# Nanobody variants against a mosquito peptidoglycan-recognition protein

The target is a peptidoglycan-recognition protein from Culicidae: MPTFGRIFVLVISLHAWTVLSQDSNGCPNIIKRAGWSASKSTNVTYQIKPVQYVVIHHTATQSCNEMPVCKEIVKSIQDQHQKNNQWSDIGYNFLIANGGNAYEGIGWHRVGAHTRGYNVKSIGIAFIGDFTKDLPSAKALRAVHKLLQCGVNMGELDKNYQLYGARQISATASPGKALYNELQEWDHYDSSPVL

The starting nanobody, numbered sequentially like the target, is: QVQLVESGGGLVQAGGSLRLSCTASGRTSSLSKMAWFRQAPGKEREFLATVRVSSGNTYYMDSVKGRFTISRDKGKNTVYLQMDSLKPEDTAVYYCTALEKKPPYEMYWGQGTQVTVSS

Computed backbone of the complex, before any changes:
């Protein structure tokens, strides 16, 4: 049955294959540290894989859609954490913007400073904005689900990871009431963190 | 408090094998995982493999899957890293680490053991 292959191959050659830039693990678009002009960490602690927990925060800053504005907000958060809190780096592992981009904070491989008592065993993800009254955008919600799934696909997250809002663990309003109500519908949400 | 002591590092030729050991002492009943990392000169410390203490379940990074095997001796609180088909790029200081069961999930590190793979 090779006769169709000769003719079909010739037709395909005329239409040229388009090489699509695609993330093989299904990740959202992630702006790496260099992309938002991150300062270097002053100290590094490393993450044991796979990570068992995810903790969702909000930044309680203004939200953003467009990349230039979002980069400035992420950089400002890093500056605050390093200068005002005297932490080694931005405390979040990742940040999610309403425009649908993710921003690499301290990343998958390093221990963050986002949730006292949970940093060593969790990935901290912050939605950029204040989500007390309103949800993040549909784009942001899709982006976080893609990020979580790609974390599992890459072996960064345990396939049975448990997910919390920060307010379940610490005395904080984070990730804001509206977002916290949304989290409770997520498959990996767990109502009973070990404290 | 938990103390970790690595042993078994040394010089080996490419294609050879080496077995690292890490013995935990102290309050070892509080541990949930033990793991191996490495750090090559000028590079960041890199996670390699972990074993869950309770189940014996293992996980490997793709870069070492099939060549390295993590295992554990329950009776001696010892974890091993069997390294086969060694390459010069495996040259590094190898670190053992352990993780507590409960918050704040204290992490312990060994002193490291040097592995050198010559061509």
């Amino acid at each position: 049955m090779p006769t169709f292959g000769r003719i079909f191959v010739l037709v395909i050659s005329l239409h040229a294959w388009t090489v699509l830039s695609q993330d093989s693990n299904g990740c959202p678009n992630i702006i790496k540290r260099a992309g938002w002009s991150a300062s270097k960490s002053t100290n590094v602690t490393y993450q044991i894989k796979p990570v068992q927990y995810v903790v969702i925060h909000h930044t309680a800053t203004q939200s953003c859609n467009e990349m230039p504005v979002c980069k400035e907000i992420v950089k400002s958060i890093q500056d605050q954490h390093q200068k005002n809190n005297q932490w080694s780096d931005i405390g979040y592992n990742f940040l999610i913007a309403n425009g649908g981009n993710a921003y690499e904070g301290i990343g998958w491989h390093r221990v963050g400073a986002h949730t006292r008592g949970y940093n060593v065993k969790s990935i901290g993800i912050a939605f950029i904005g204040d989500f007390t009254k309103d949800l993040p955008s549909a784009k942001a919600l899709r982006a976080v689900h893609k990020l979580l799934q790609c974390g599992v696909n890459m072996g960064e997250l345990d396939k049975n990871y448990q997910l919390y809002g920060a307010r379940q663990i610490s005395a904080t309003a984070s990730p804001g009431k509206a977002l916290y109500n949304e989290l409770q519908e997520w498959d990996h949400y767990d109502s009973s963190p070990v404290l | 408090q938990v103390q970790l002591v690595e042993s078994g590092g040394g010089l080996v030729q490419a294609g050879g094998s080496l077995r690292l050991s890490c013995t935990a002492s102290g309050r070892t009943s509080s541990l949930s995982k033990m793991a191996w990392f490495r750090q090559a000169p000028g590079k960041e410390r890199e996670f390699l493999a972990t074993v869950r203490v309770s189940s014996g379940n293992t996980y490997y990074m793709d870069s070492v899957k099939g060549r390295f095997t993590i295992s554990r001796d329950k009776g001696k609180n010892t974890v091993y890293l069997q390294m086969d088909s060694l390459k010069p790029e495996d040259t590094a200081v190898y670190y053992c680490t352990a993780l507590e069961k409960k918050p704040p999930y204290e992490m312990y590190w060994g002193q490291g053991t040097q592995v050198t793979v010559s061509s």

All structures and effects described here come from computation, not from experiment.

## 1. R52K, L99I and Y105F

In the binder's CDR2, R52 forms a salt bridge with target D158. In CDR3, L99 contacts target I48 and K121, and Y105 contacts target Y53, Y118, V120 and K121. Together, R52K, L99I and Y105F are expected to raise affinity, and this variant becomes the current lead.

K52 has no persistent partner here, F105 keeps the tyrosine's contacts, I99 adds target V120, and binder W109 now meets target Y46. Closer nonpolar packing may help, but no single replacement can be credited.

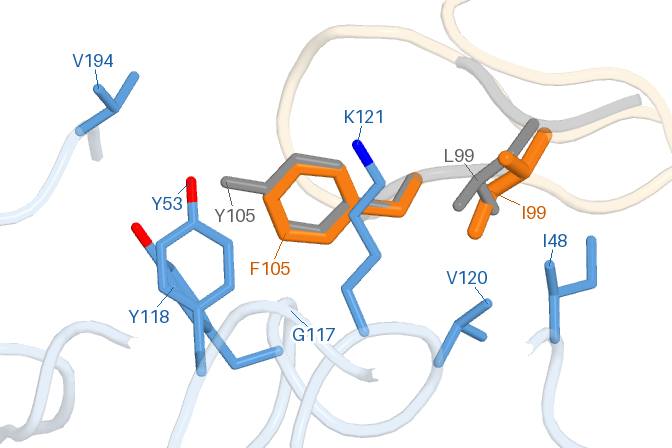
Y105F and L99I near target I48, Y118 and V120, with old side chains gray, new ones orange and target residues blue. Throughout, dashed lines are the polar contacts of just the one model drawn; a bond that most other predictions lack is treated as absent in the text.

## 2. K33Y

Binder K33, in CDR1, hydrogen-bonds to the backbone of target P50. Following K33Y, predicted binding is about the same, and the lead is retained. The tyrosine hydrogen-bonds to target Q52 and rests against Q52 and K121, apparently trading one interaction for others of similar worth.

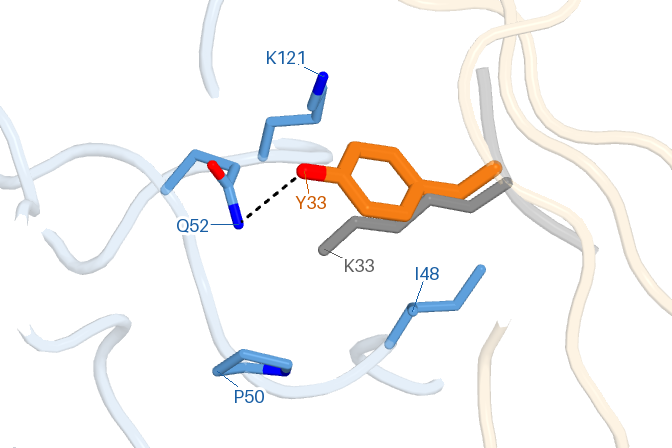
K33Y with target P50, Q52 and K121.

## 3. A35Y, Y59Q and I99W

Binder A35 touches target I48, Y59 in CDR2 lies against target K49, P50 and G155, and I99 contacts target I48, V120 and K121. For A35Y, Y59Q and I99W together, the prediction is a large loss of affinity. No reliable pose emerges. Two bulky rings may crowd I48, though their effect cannot be separated from that of Y59Q.

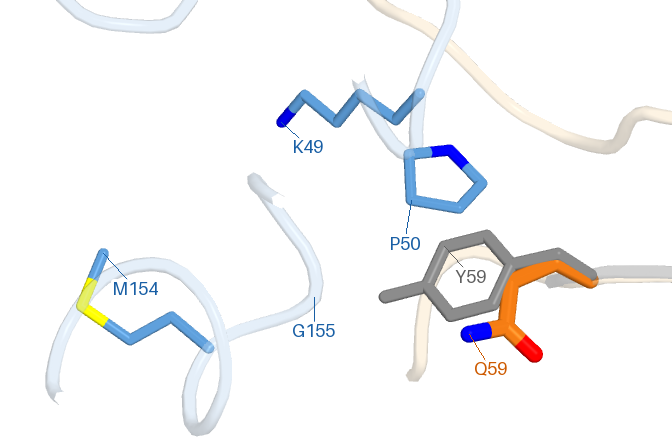
Y59Q overlaid on the earlier pose, near target K49, P50 and G155.

## 4. I99F

Binder I99 sits against target I48, V120 and K121. I99F is expected to lower affinity sharply. The complex cannot be modelled with confidence, suggesting that this space accommodates a branched aliphatic chain better than a rigid ring.

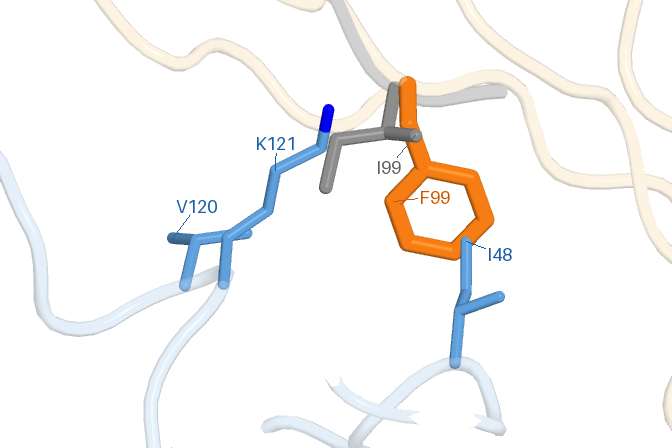
I99F overlaid on the earlier pose, with target I48, V120 and K121.

## 5. M107F

Binder M107, in CDR3, contacts target I48 and V120. Following M107F, predicted binding is greatly reduced. No dependable pose remains, perhaps because phenylalanine cannot bend around these residues as methionine can.

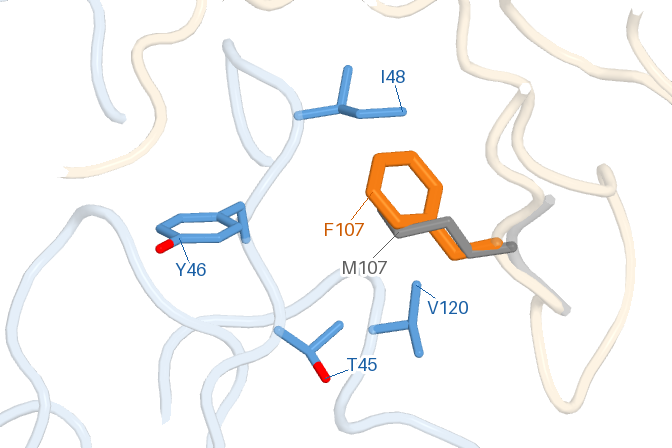
M107F overlaid on the earlier pose, near target I48 and V120.

## 6. Y59F

Binder Y59 rests on target K49, P50 and G155. For Y59F, the computed outcome is a large loss of affinity. The nanobody adopts another pose, with F59 against target G35. Only the hydroxyl is removed, so it probably helps anchor the binder; in the starting model, Y59 hydrogen-bonds to the G155 backbone.

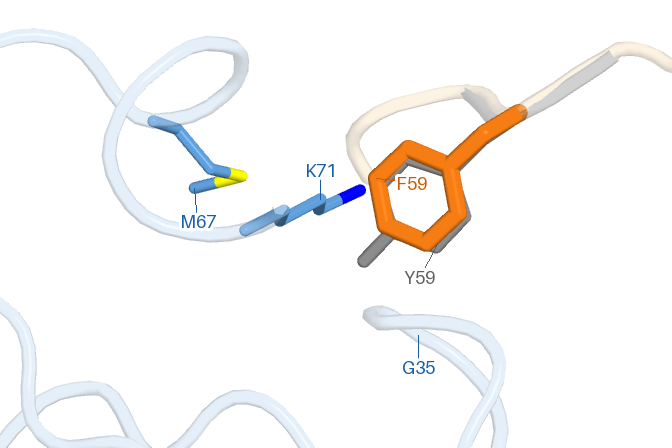
Y59F near target G35, M67 and K71, with the old binder superposed on the new pose.

## 7. Y59Q

Y59Q alone puts an amide in place of the binder ring that covers target K49, P50 and G155. It is expected to lower affinity considerably. In an altered pose, Q59 hydrogen-bonds to target K71 and the backbones of A34 and G35. Polarity without the ring seems insufficient to hold the original site.

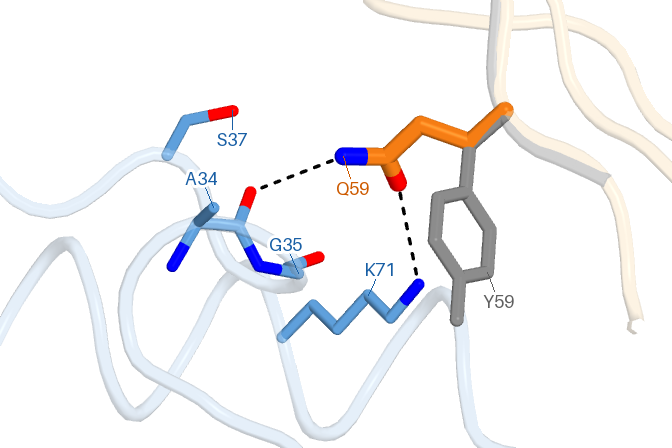
Y59Q near target A34, G35 and K71, with the old binder superposed on the new pose.

## 8. Y59H

Y59H offers a smaller polar ring where binder Y59 meets target K49, P50 and G155. Following this replacement, predicted binding falls steeply. No credible pose is found. Histidine may lack the reach of tyrosine, whose ring and hydroxyl both appear to matter.

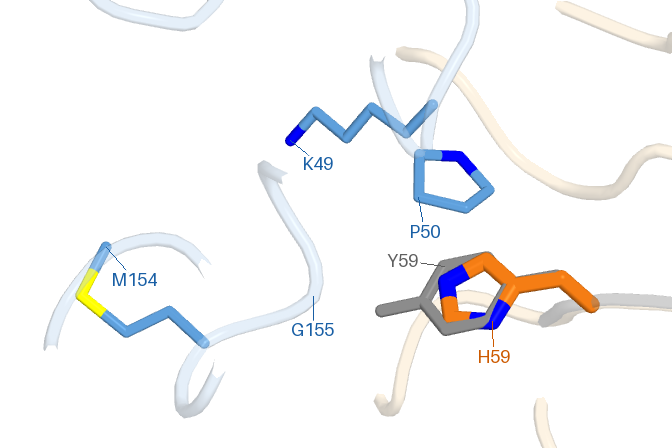
Y59H overlaid on the earlier pose, near target K49, P50 and G155.

## 9. K33E, Y59L and F105Y

Binder K33 bonds to the target's P50 backbone, Y59 covers target K49, P50 and G155, and F105 contacts target Y53, Y118, V120 and K121. For K33E, Y59L and F105Y together, a large loss of affinity is predicted.

The binder relocates. E33 pairs with target K71 but lies near the like-charged E72, L59 touches target G35 and M67, and Y105 meets target V69, E72 and I73. Losing Y59 could be sufficient, although the charge reversal may contribute.

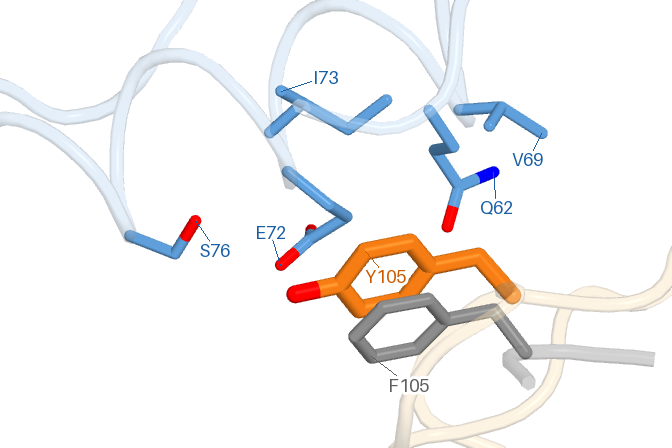
F105Y near target V69, E72 and I73, with the old binder superposed on the new pose.

## 10. Y59D, I99L and P104R

Binder Y59 contacts target K49, P50 and G155, I99 contacts target I48, V120 and K121, and P104 in CDR3 touches target G117. Y59D, I99L and P104R are jointly expected to lower affinity severely. The pose is uncertain. Leucine is tolerated at 99 in the starting design, so suspicion falls more on the other two replacements.

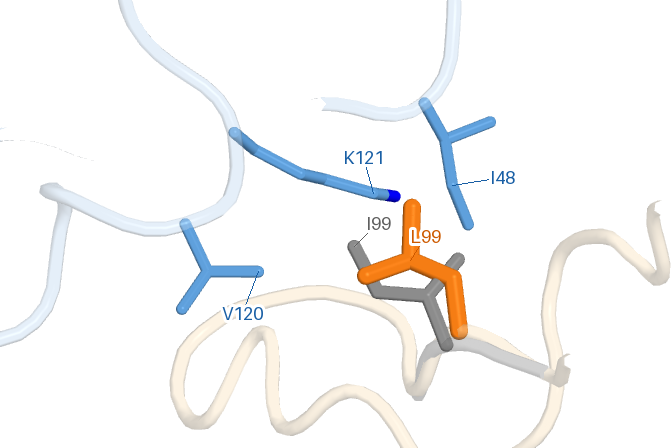
I99L overlaid on the earlier pose, with target I48, V120 and K121.

## 11. T50Y

Binder T50, in CDR2, only grazes target I48, K49 and P50. Following T50Y, predicted binding is reduced. The pose changes, with Y50 against target P68 and K71 and hydrogen-bonded to the latter. The small gap beside threonine probably cannot hold a ring.

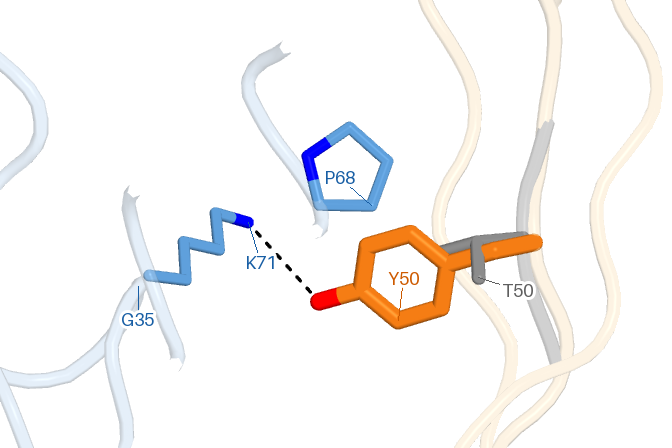
T50Y near target P68 and K71, with the old binder superposed on the new pose.

## 12. T97H

Binder T97, at the base of CDR3, contacts target I48. For T97H, the prediction is a large loss of affinity. The binder has no well-defined placement, plausibly because the larger, polar ring disturbs the close packing around I48.

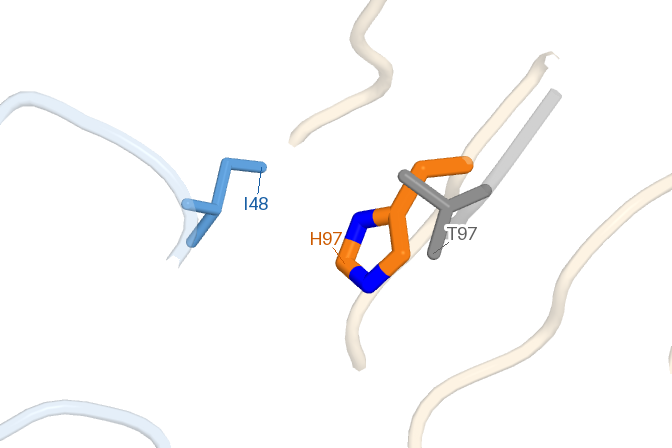
T97H with target I48.

## 13. F105R

Binder F105 lies among target Y53, Y118, V120 and K121. F105R is expected to lower affinity greatly. No trustworthy pose results. Arginine removes an aromatic surface and would bring positive charge near K121, either of which could be responsible.

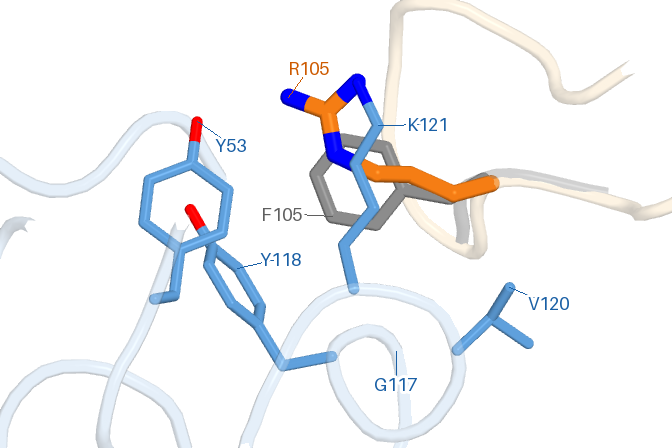
F105R overlaid on the earlier pose, with target Y53, Y118, V120 and K121.

## 14. S32Q, P103S and P104H

Binder S32, in CDR1, hydrogen-bonds to target K121. In CDR3, P103 contacts target Y118 and V194, and P104 contacts target G117. Following S32Q, P103S and P104H, predicted binding is much weaker.

Q32 merely brushes target Q52, S103 grazes target G117, and H104 has no lasting partner. Binder T50 gains target I48, but I99 loses V120 and K121, and F105 loses Y53. Removing both prolines may loosen CDR3, though the lost hydrogen bond could also matter.

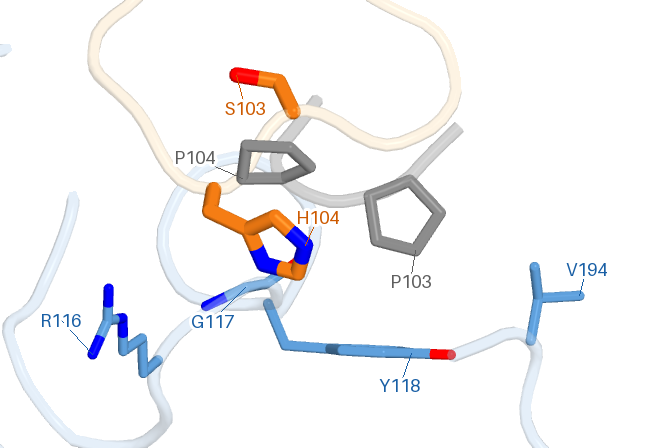
P103S and P104H near target G117, Y118 and V194.

## 15. M107Q

Binder M107 touches target I48 and V120. For M107Q, the predicted outcome is a gain of affinity, and this variant becomes the current lead. Q107 keeps V120 but leaves I48, while binder E44 gains contact with target Y46. A flexible polar chain may suit this position, though the contacts do not clearly explain the gain.

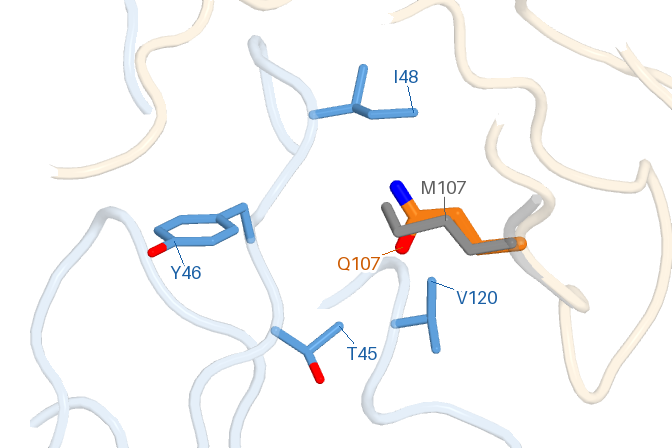
M107Q near target Y46, I48 and V120.

## 16. T50L, P104H and F105W

In the current lead, T50 skims target I48, K49 and P50, P104 touches target G117, and F105 contacts target Y53, Y118 and K121. T50L, P104H and F105W together are expected to lower affinity markedly. No convincing pose is obtained. All three add bulk, so crowding is plausible but cannot be assigned to one.

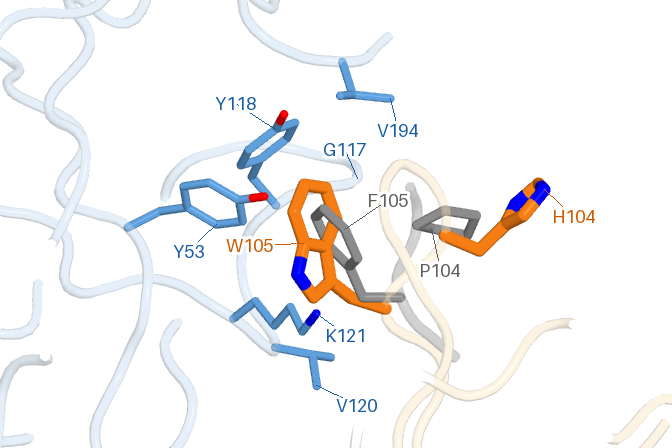
F105W and P104H overlaid on the earlier pose, near target Y53, G117 and Y118.

## 17. P103G

Binder P103 rests on target Y118, V194 and L195. Following P103G, predicted binding is greatly reduced. G103 only grazes target G117. Binder Y59 loses target G155, Q107 loses target V120, and the salt bridge that K52 makes with target D158 in the lead disappears. Proline probably supplies both a packing surface and the stiffness that positions the loop.

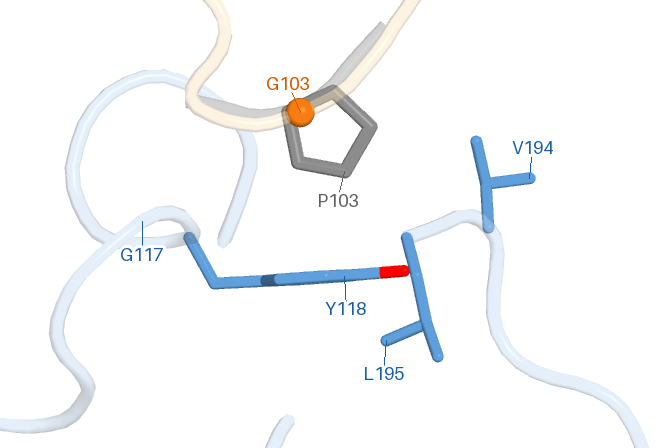
P103G with target G117, Y118, V194 and L195.

## The final design and the target's preferences

The best design is variant 15, carrying R52K, L99I, Y105F and M107Q. Its interface is confidently modelled, and its predicted affinity is far above that of the start.

Its sequence is: QVQLVESGGGLVQAGGSLRLSCTASGRTSSLSKMAWFRQAPGKEREFLATVKVSSGNTYYMDSVKGRFTISRDKGKNTVYLQMDSLKPEDTAVYYCTAIEKKPPFEQYWGQGTQVTVSS

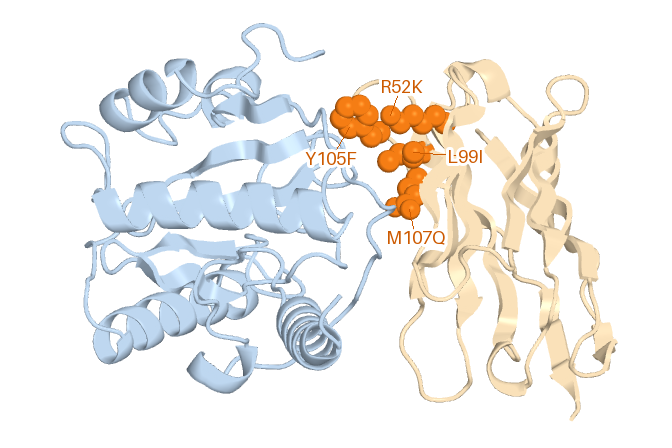
The final complex, with the target pale blue, the binder pale orange and side chains that differ from the start as orange spheres.

The predictions favor close packing around target Y46 and I48, supplied by binder framework residues including F37 and F47, small side chains at 35 and 97, and a branched aliphatic one at 99. They favor tyrosine at binder 59 against target K49, P50 and G155, and proline at 103 against target Y118, V194 and L195. Beside it, P104 meets target G117, and an aromatic residue at 105, here phenylalanine, covers target Y53, Y118 and K121. Flexible glutamine suits 107, next to target V120.

Polar contacts complete the modelled interface: binder S32 with target K121, K33 with the P50 backbone, E44 with R110, and K52 with D158. Position 33 also tolerates tyrosine. The predictions argue against rings at binder 50, 97, 99 and 107, arginine at 105, glycine at 103, and every tested replacement of Y59.